# Minibinder variants against a DUF885 domain-containing protein

The target was a DUF885 domain-containing protein from Pseudomonadota.

Target sequence: MKTQKTEKKIVIDDYNQMVKEAEEDVRPYFYKFPSSPVEVRPVPEYSEKTAAGGYYQSPSLDGSRPGVFYANLYDIKQTPKYGMRTLTFHEAVPGHHFQLALNIENEELTLYRRLGYSTSAHTEGWALYAEQLGVEVGMTKNLYDELGVLQSEMFRANRLVVDTGIHHKKWTREKAMDYMKKTTGMSDTEVRVEIERYIVWPAQATSYKMGMIKILELRERAKSALGEKFDLRDFHSIVLDHGIVPLFVLEDLIDQWIEESLSV

Starting binder: DREAARLFAFILRQFGQMVRYLGPDGDDDIIITLLRFIVRFARRHAHDDRFNRSFRRVLDRNPRVRRLYRRYFQ

The two are predicted to dock like this:
Amino acid sequence: MKTQKTEKKIVIDDYNQMVKEAEEDVRPYFYKFPSSPVEVRPVPEYSEKTAAGGYYQSPSLDGSRPGVFYANLYDIKQTPKYGMRTLTFHEAVPGHHFQLALNIENEELTLYRRLGYSTSAHTEGWALYAEQLGVEVGMTKNLYDELGVLQSEMFRANRLVVDTGIHHKKWTREKAMDYMKKTTGMSDTEVRVEIERYIVWPAQATSYKMGMIKILELRERAKSALGEKFDLRDFHSIVLDHGIVPLFVLEDLIDQWIEESLSV
Amino acid sequence: DREAARLFAFILRQFGQMVRYLGPDGDDDIIITLLRFIVRFARRHAHDDRFNRSFRRVLDRNPRVRRLYRRYFQ
């Protein structure tokens, strides 16, 4: 028991160091930064068995609580070291913490939009984009960190294939399980647990695909249109500074920014 | 590094299996998106032939991936 708590503390300390490093590394690529701090904490014991591998909790409106990246360390073997920096980019910097803390801090938004409105296409799409950004701008520290990002993308793609298969292509449970076994090498028991989870949460992976792929597409659209006028910091400002919005609104905002930039 | 090369090869095997399971009606956008990330890794580490060999193997074994690579990344 004390030995397990010591191992969890070491992993949490490693995560907090990775957050510090990401906060330093990311600065050239954004104009605006959250005022609220973010810290890493283990998922509470009472929810360890049912919680995701990691999740983010927004800071309080009054600033009394920081943003928190909750890391699920119930089974440390399911948190390989090469995936830790990927999860840090996703849940904290520059992923969920950047987006959601800036949303809460944006006093130009209504209270409903600061606290109550969300769409997973924008929120998870941004977090997945942040994983890719981390690799692109050299925030990974070794090739294992880079492979961790690539494996995370493969996991998300596999989830999308299964979700689409079950819910849009009418895959049987058996076909979905066979796919997961062949593509992942997981045990029959592990595959069954994962497939049951996907059955309960339809359309989530579709939202992730639409979000991340759309944000990347919009970035390439802006790069192509603006050429030498393109600045990654400007692009990130458009994605983040108007709060959480439906993707078609984000697309309109990006297209308007491109048009206005070309007029000057 | 042998462990990194094994991990990359494993990821590419997962990718190839996914593509085959999608079949001809599969969504090219998923394949193109993943391929972009795989190509980025392979190009950044092109000095190590082990990563290049794994990448070439997935192209050789998967005609659909090879066609999309030629169209969008060459």
């Amino acid at each position: 028991m004390k030995t397990q708590k010591t191992e969890k503390k070491i992993v949490i300390d490693d995560y907090n160091q990775m957050v510090k490093e990401a906060e330093e590394d990311v600065r050239p690529y954004f104009y605006k930064f959250p005022s609220s701090p973010v810290e890493v904490r283990p998922v509470p014991e009472y929810s360890e068995k049912t919680a995701a591998g990691g999740y983010y909790q927004s800071p309080s409106l009054d600033g009394s609580r920081p943003g928190v990246f909750y890391a699920n360390l119930y089974d440390i073997k399911q948190t390989p070291k090469y995936g830790m920096r990927t999860l840090t980019f996703h849940e904290a910097v520059p992923g969920h913490h950047f987006q959601l803390a800036l949303n809460i801090e944006n006093e130009e938004l209504t209270l409903y939009r600061r606290l109550g409105y969300s769409t997973s296409a924008h929120t998870e799409g941004w977090a997945l984009y942040a994983e890719q950004l981390g690799v692109e701008v050299g925030m990974t520290k070794n090739l294992y960190d880079e492979l961790g990002v690539l494996q995370s993308e493969m996991f998300r793609a596999n989830r999308l294939v299964v979700d689409t298969g079950i819910h849009h292509k009418k895959w049987t449970r058996e076909k979905a399980m066979d796919y997961m076994k062949k593509t992942t090498g997981m045990s029959d028991t592990e595959v069954r647990v994962e497939i049951e989870r996907y059955i309960v949460w339809p359309a989530q992976a579709t939202s992730y695909k639409m979000g991340m792929i759309k944000i990347l597409e919009l970035r390439e659209r802006a790069k192509s249109a603006l050429g030498e006028k393109f600045d990654l910091r400007d692009f990130h400002s458009i994605v983040l500074d108007h709060g959480i919005v439906p993707l078609f609104v984000l697309e309109d905002l990006i297209d308007q920014w491109i048009e206005e930039s070309l007029s000057v | 590094d042998r462990e990194a090369a094994r991990l990359f090869a494993f990821i590419l095997r997962q990718f190839g299996q996914m593509v085959r399971y999608l079949g001809p009606d599969g969504d090219d956008d998923i394949i193109i998106t993943l391929l972009r990330f795989i190509v980025r890794f392979a190009r950044r580490h092109a000095h190590d032939d082990r990563f290049n060999r794994s990448f070439r193997r997935v192209l050789d074994r998967n005609p659909r991936v090879r066609r999309l690579y030629r169209r969008y990344f060459q």

All structures and outcomes here came from computational prediction and may not reflect real binding.

## 1. F41W

Benchmarked against the starting design, the F41W variant ranked far lower for predicted binding. The binder's F41, on helix 2, lay against target E146 and L147. Tryptophan also reached target L143, but binder R40 lost its hydrogen bond to target Q132. The larger ring may have crowded the helix.

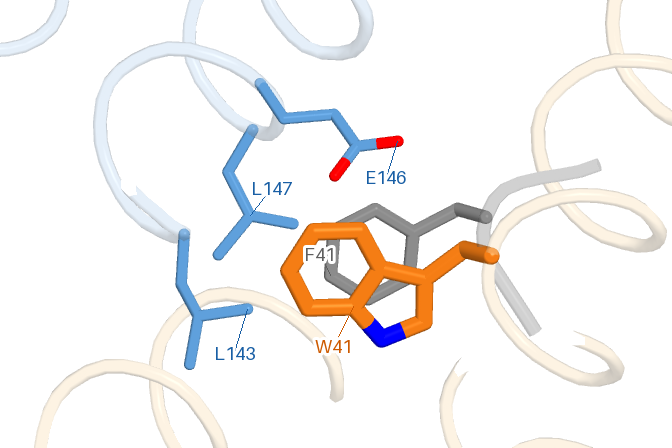
F41W beside target L143, E146 and L147, with the old side chain gray, the new one orange and target residues blue. These views use one predicted model apiece and draw its polar contacts as dashes; the text follows the consensus of the predictions, so the two can differ.

## 2. I11V

The I11V variant was predicted to bind more weakly than the running best. On binder helix 1, isoleucine touched target L150, Q151 and M154. Valine, a carbon shorter, no longer reached Q151 and probably filled this largely nonpolar patch less well.

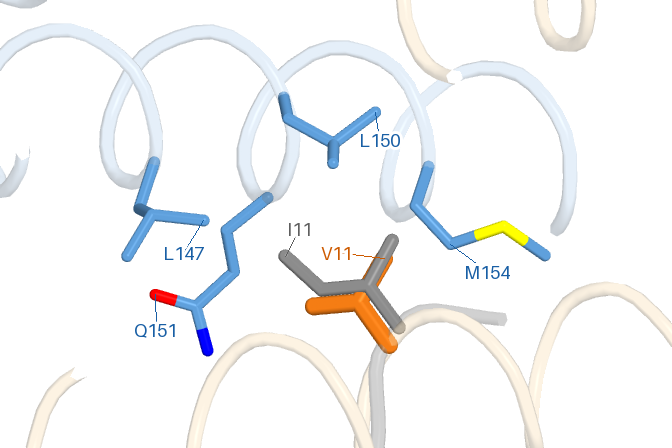
I11V with target L147, L150, Q151 and M154.

## 3. M18Y

With M18Y, predicted binding stayed about level. Tyrosine kept the helix 1 methionine's contacts with target A157 and V161 but gave up M154. A new hydrogen bond from binder Q14 to target Q151 may have compensated. The starting design remained the running best.

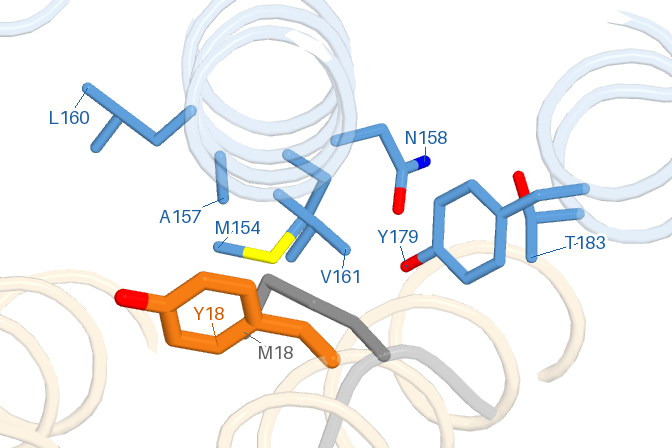
M18Y among target M154, A157, L160 and V161.

## 4. R44Y

For R44Y, the predicted outcome was a large loss of affinity. The binder's helix 2 arginine had formed a salt bridge with target E146 and a hydrogen bond to the target's V135 backbone. The variant could not be placed reliably, so losing the positive charge is only a plausible explanation.

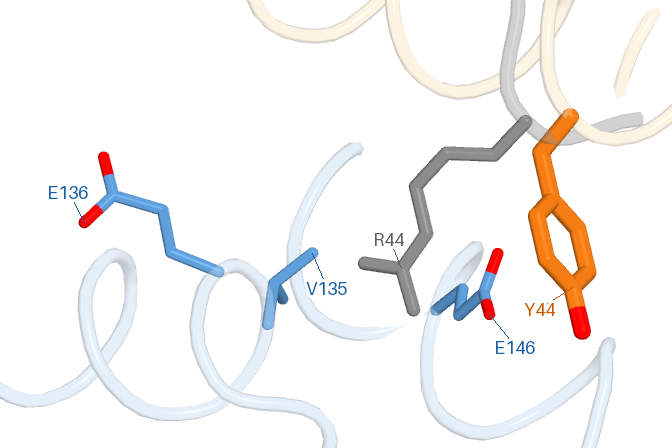
R44Y near target V135, E136 and E146.

## 5. I30F+F37Q

With I30F+F37Q, the modelled association seemed to hold. On binder helix 2, F30 added target A157 and K209 to isoleucine's contact with L160. Q37 kept target Q132 but lost E153, M212 and L216. A gain may have offset a loss, and neither mutation was kept.

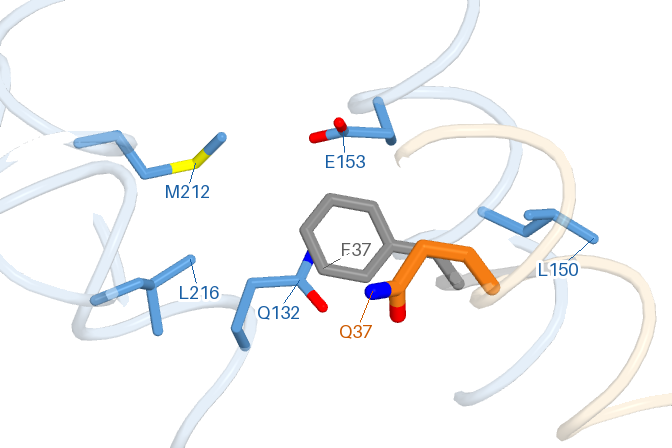
F37Q with target Q132, E153, M212 and L216.

## 6. I30L

Against the running best, the I30L variant ranked higher for predicted binding. Leucine retained target L160 and also reached A157 and Y208, perhaps because its branch sits farther from the backbone. Leucine also generally suits helices better than isoleucine. I30L was carried forward in the new running best.

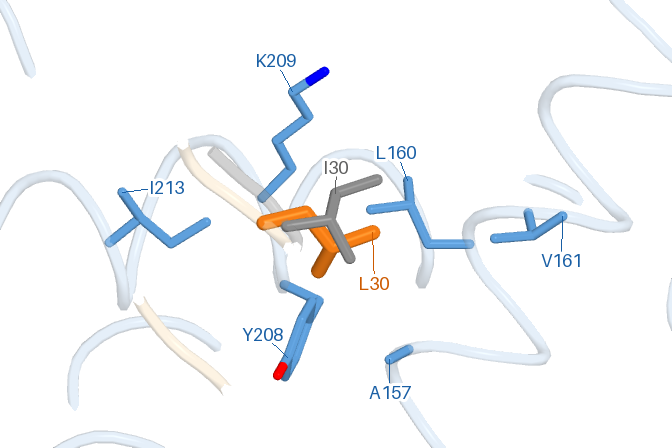
I30L beside target A157, L160 and Y208.

## 7. F41W+F51L

The F41W+F51L variant was expected to bind far more weakly than the running best. Binder W41 gained a hydrogen bond to target E146, while L51, on helix 3, lost the phenylalanine's contact with target L143. Binder D1 and A4 also lost packing against target Y144. F41W had already fared badly alone, making it the likelier cause.

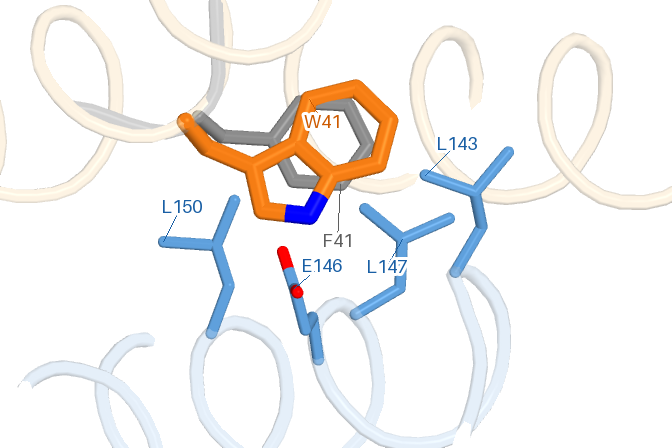
F41W with target L143, E146, L147 and L150.

## 8. H45D

With H45D, predicted binding fell sharply. The binder's helix 2 histidine had rested against target L143 and hydrogen-bonded to E146. Aspartate made no lasting contact, and binder R40 lost its salt bridge to target E136. A carboxylate was probably repelled by this acidic part of the target.

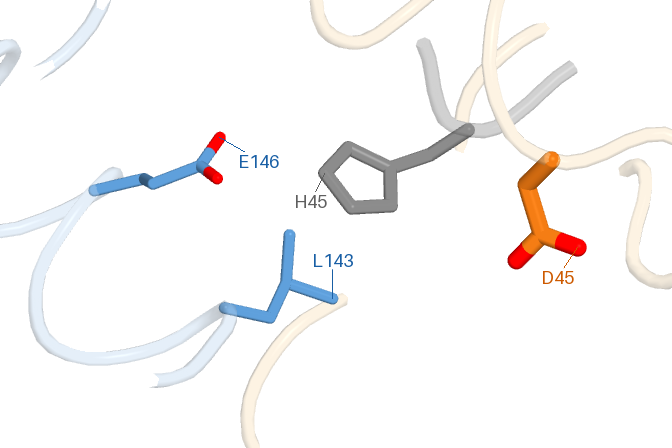
H45D near target L143 and E146.

## 9. Y21A

The predicted outcome of Y21A was a loss of affinity. The tyrosine on binder helix 1 lay against target W171 and Y179, whereas alanine touched only Y179. These aromatic residues apparently favored a partner with a broad ring.

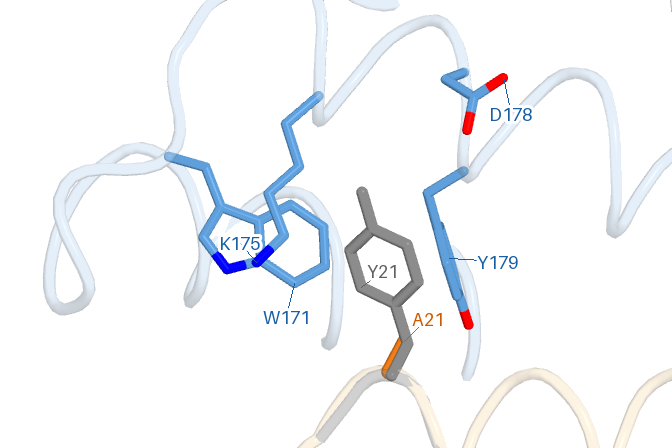
Y21A with target W171, D178 and Y179.

## 10. D1E+L22V

With D1E+L22V, the modelled association seemed to deteriorate. At the binder's N-terminus, D1 had both packed against and hydrogen-bonded to target Y144, while E1 made only a backbone hydrogen bond. On helix 1, V22 still touched target V161, although valine is less comfortable in a helix. Either mutation could have been responsible.

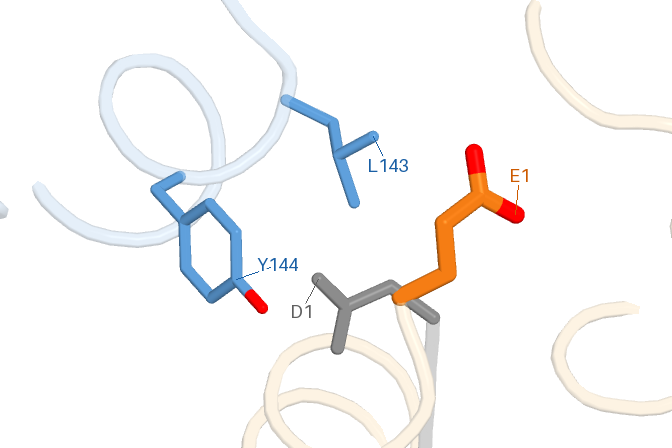
D1E beside target L143 and Y144.

## 11. Y21F+F37R

The Y21F+F37R variant ranked about equally with the running best for predicted binding. Binder F21 preserved the contacts with target W171 and Y179. Binder R37 traded packing against target M212 and L216 for a hydrogen bond to Q132 and a salt bridge with E153, seemingly an even exchange. Neither mutation was retained.

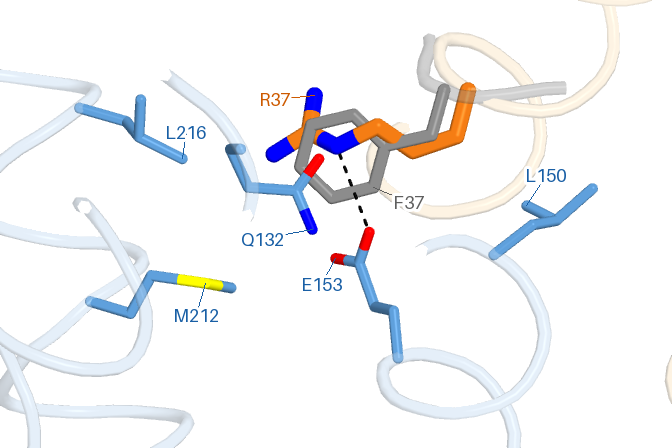
F37R among target Q132, E153, M212 and L216.

## 12. F41M+R44S

The F41M+R44S variant was predicted to bind much more weakly. Binder M41 touched target L150 in place of L143. Binder S44 fell out of contact, losing arginine's hydrogen bonds to the backbone of target V135 and E136. That agreed with R44Y, though this pair could not separate the two mutations.

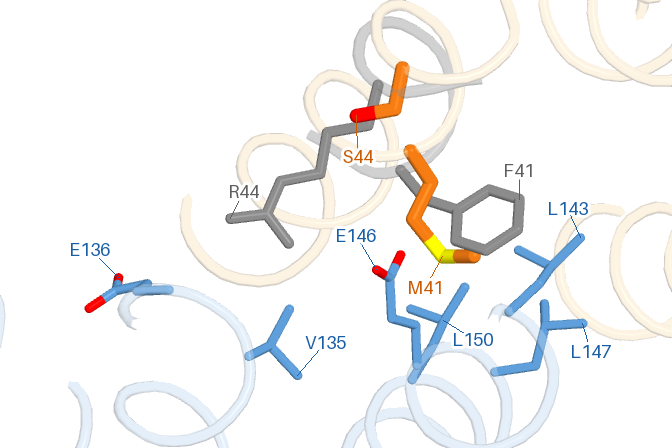
F41M+R44S with target V135, E136, L143, E146, L147 and L150.

## 13. L7F+L34E

With L7F+L34E, predicted binding went up. On binder helix 1, F7 added target Q151 to leucine's contacts with Y82 and L147. On helix 2, E34 kept target E153 and A157, gained M154 and formed a salt bridge with K209, despite the nearby like charge of E153. Better packing, the charge pair or both may have helped. Both mutations joined I30L in the running best.

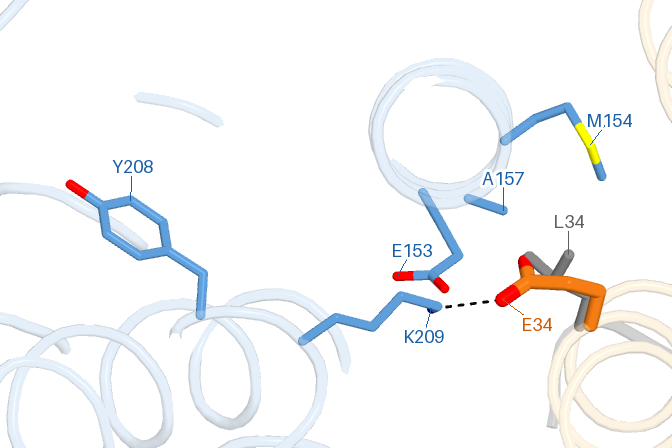
L34E with target E153, M154, A157 and K209.

## 14. F10Y

For F10Y, the prediction was essentially no change in affinity. The phenylalanine on binder helix 1 only grazed target Q151 and T184. Tyrosine leaned on T184 and hydrogen-bonded to its backbone, but at this probably exposed edge the bond may merely have replaced one to water. F10 stayed.

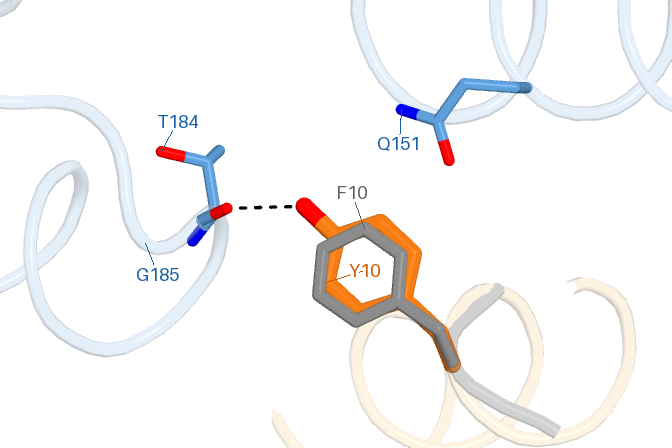
F10Y near target Q151, T184 and G185.

## 15. F7L+F37R

With F7L+F37R, the modelled association appeared to weaken. Restoring binder L7 removed that position's contact with target Q151. Binder R37 again exchanged target M212 and L216 for polar bonds to Q132 and E153. Its earlier tolerance alongside Y21F suggested that losing F7 mattered, although R37 might behave differently next to binder E34.

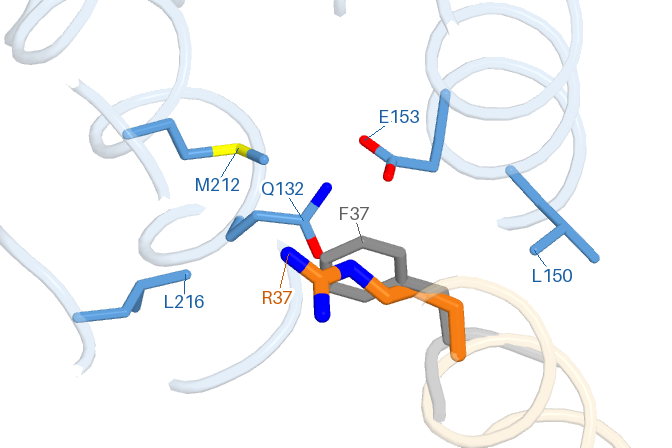
F37R beside target Q132, E153, M212 and L216.

## 16. F15R+Y21F

Benchmarked against the running best, F15R+Y21F ranked far lower for predicted binding, and its position on the target was uncertain. Binder F15 had touched target M154, and binder Y21 had by now added a hydrogen bond to target D178. Since Y21F was tolerated in an earlier pair, the likelier problem was putting arginine's charge into a nonpolar contact.

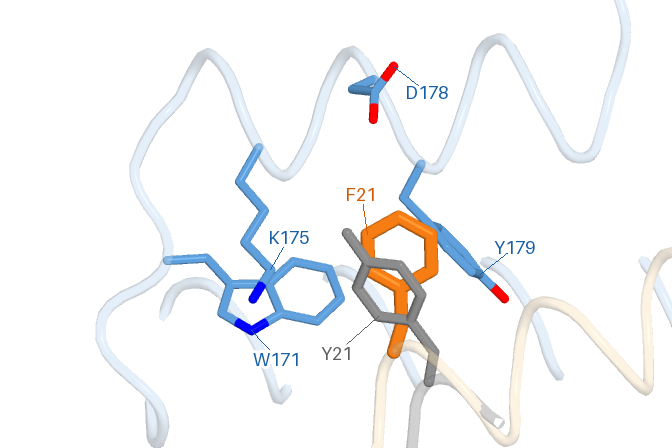
Y21F with target W171, D178 and Y179.

## 17. F51Y

The F51Y variant and the running best were expected to bind about the same. Either ring on binder helix 3 touched target L143, and the added hydroxyl found no partner on the target. F51 was kept.

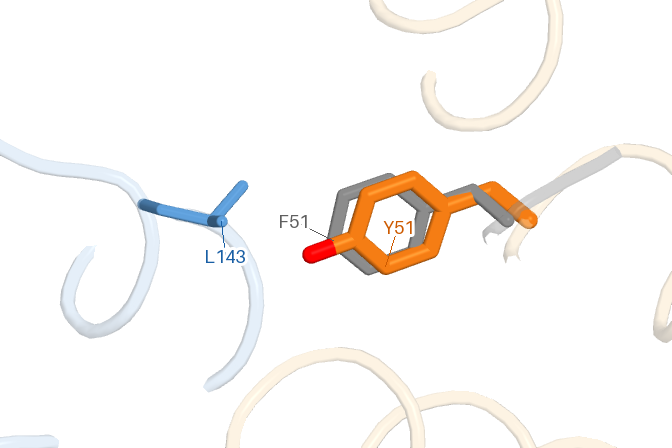
F51Y beside target L143.

## Final design and what the target wants

The best design overall carried L7F+I30L+L34E. It ranked far above the starting design for predicted binding, with a confidently modelled interface.

Final binder: DREAARFFAFILRQFGQMVRYLGPDGDDDLIITELRFIVRFARRHAHDDRFNRSFRRVLDRNPRVRRLYRRYFQ

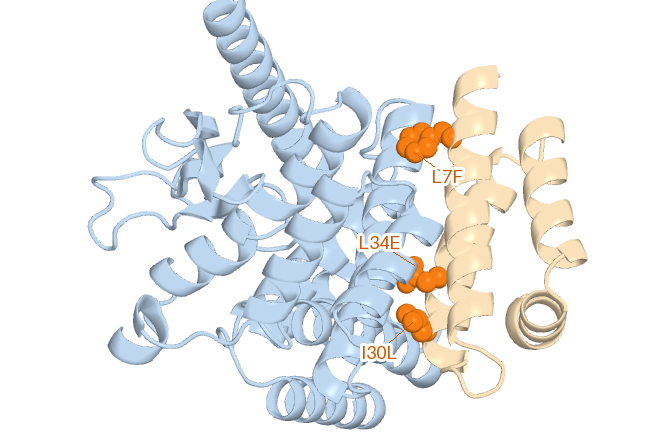
The final complex, with the target pale blue, the binder pale orange and side chains that differ from the start as orange spheres.

The predictions favor a well-fitted nonpolar core. Binder F7, F8, I11, F15 and F41 cover target L147, L150 and M154. Position 11 prefers isoleucine to valine, and position 30 prefers leucine to isoleucine beside target L160. Position 21 needs a large side chain, apparently an aromatic ring, against target W171 and Y179. F7 and E34, which pairs with target K209, are favored together, with their separate shares unresolved.

Along the target's acidic E136 and E146, the predictions favor keeping binder R40, R44 and H45 as positively charged or hydrogen-bonding partners. Binder positions 10, 18 and 51 accept tyrosine without benefit, and position 37 took polar residues in some combinations. The changes to avoid are tryptophan at 41, aspartate at 45, loss of arginine at 44, shrinking 11 or 21 and, probably, a charge at 15.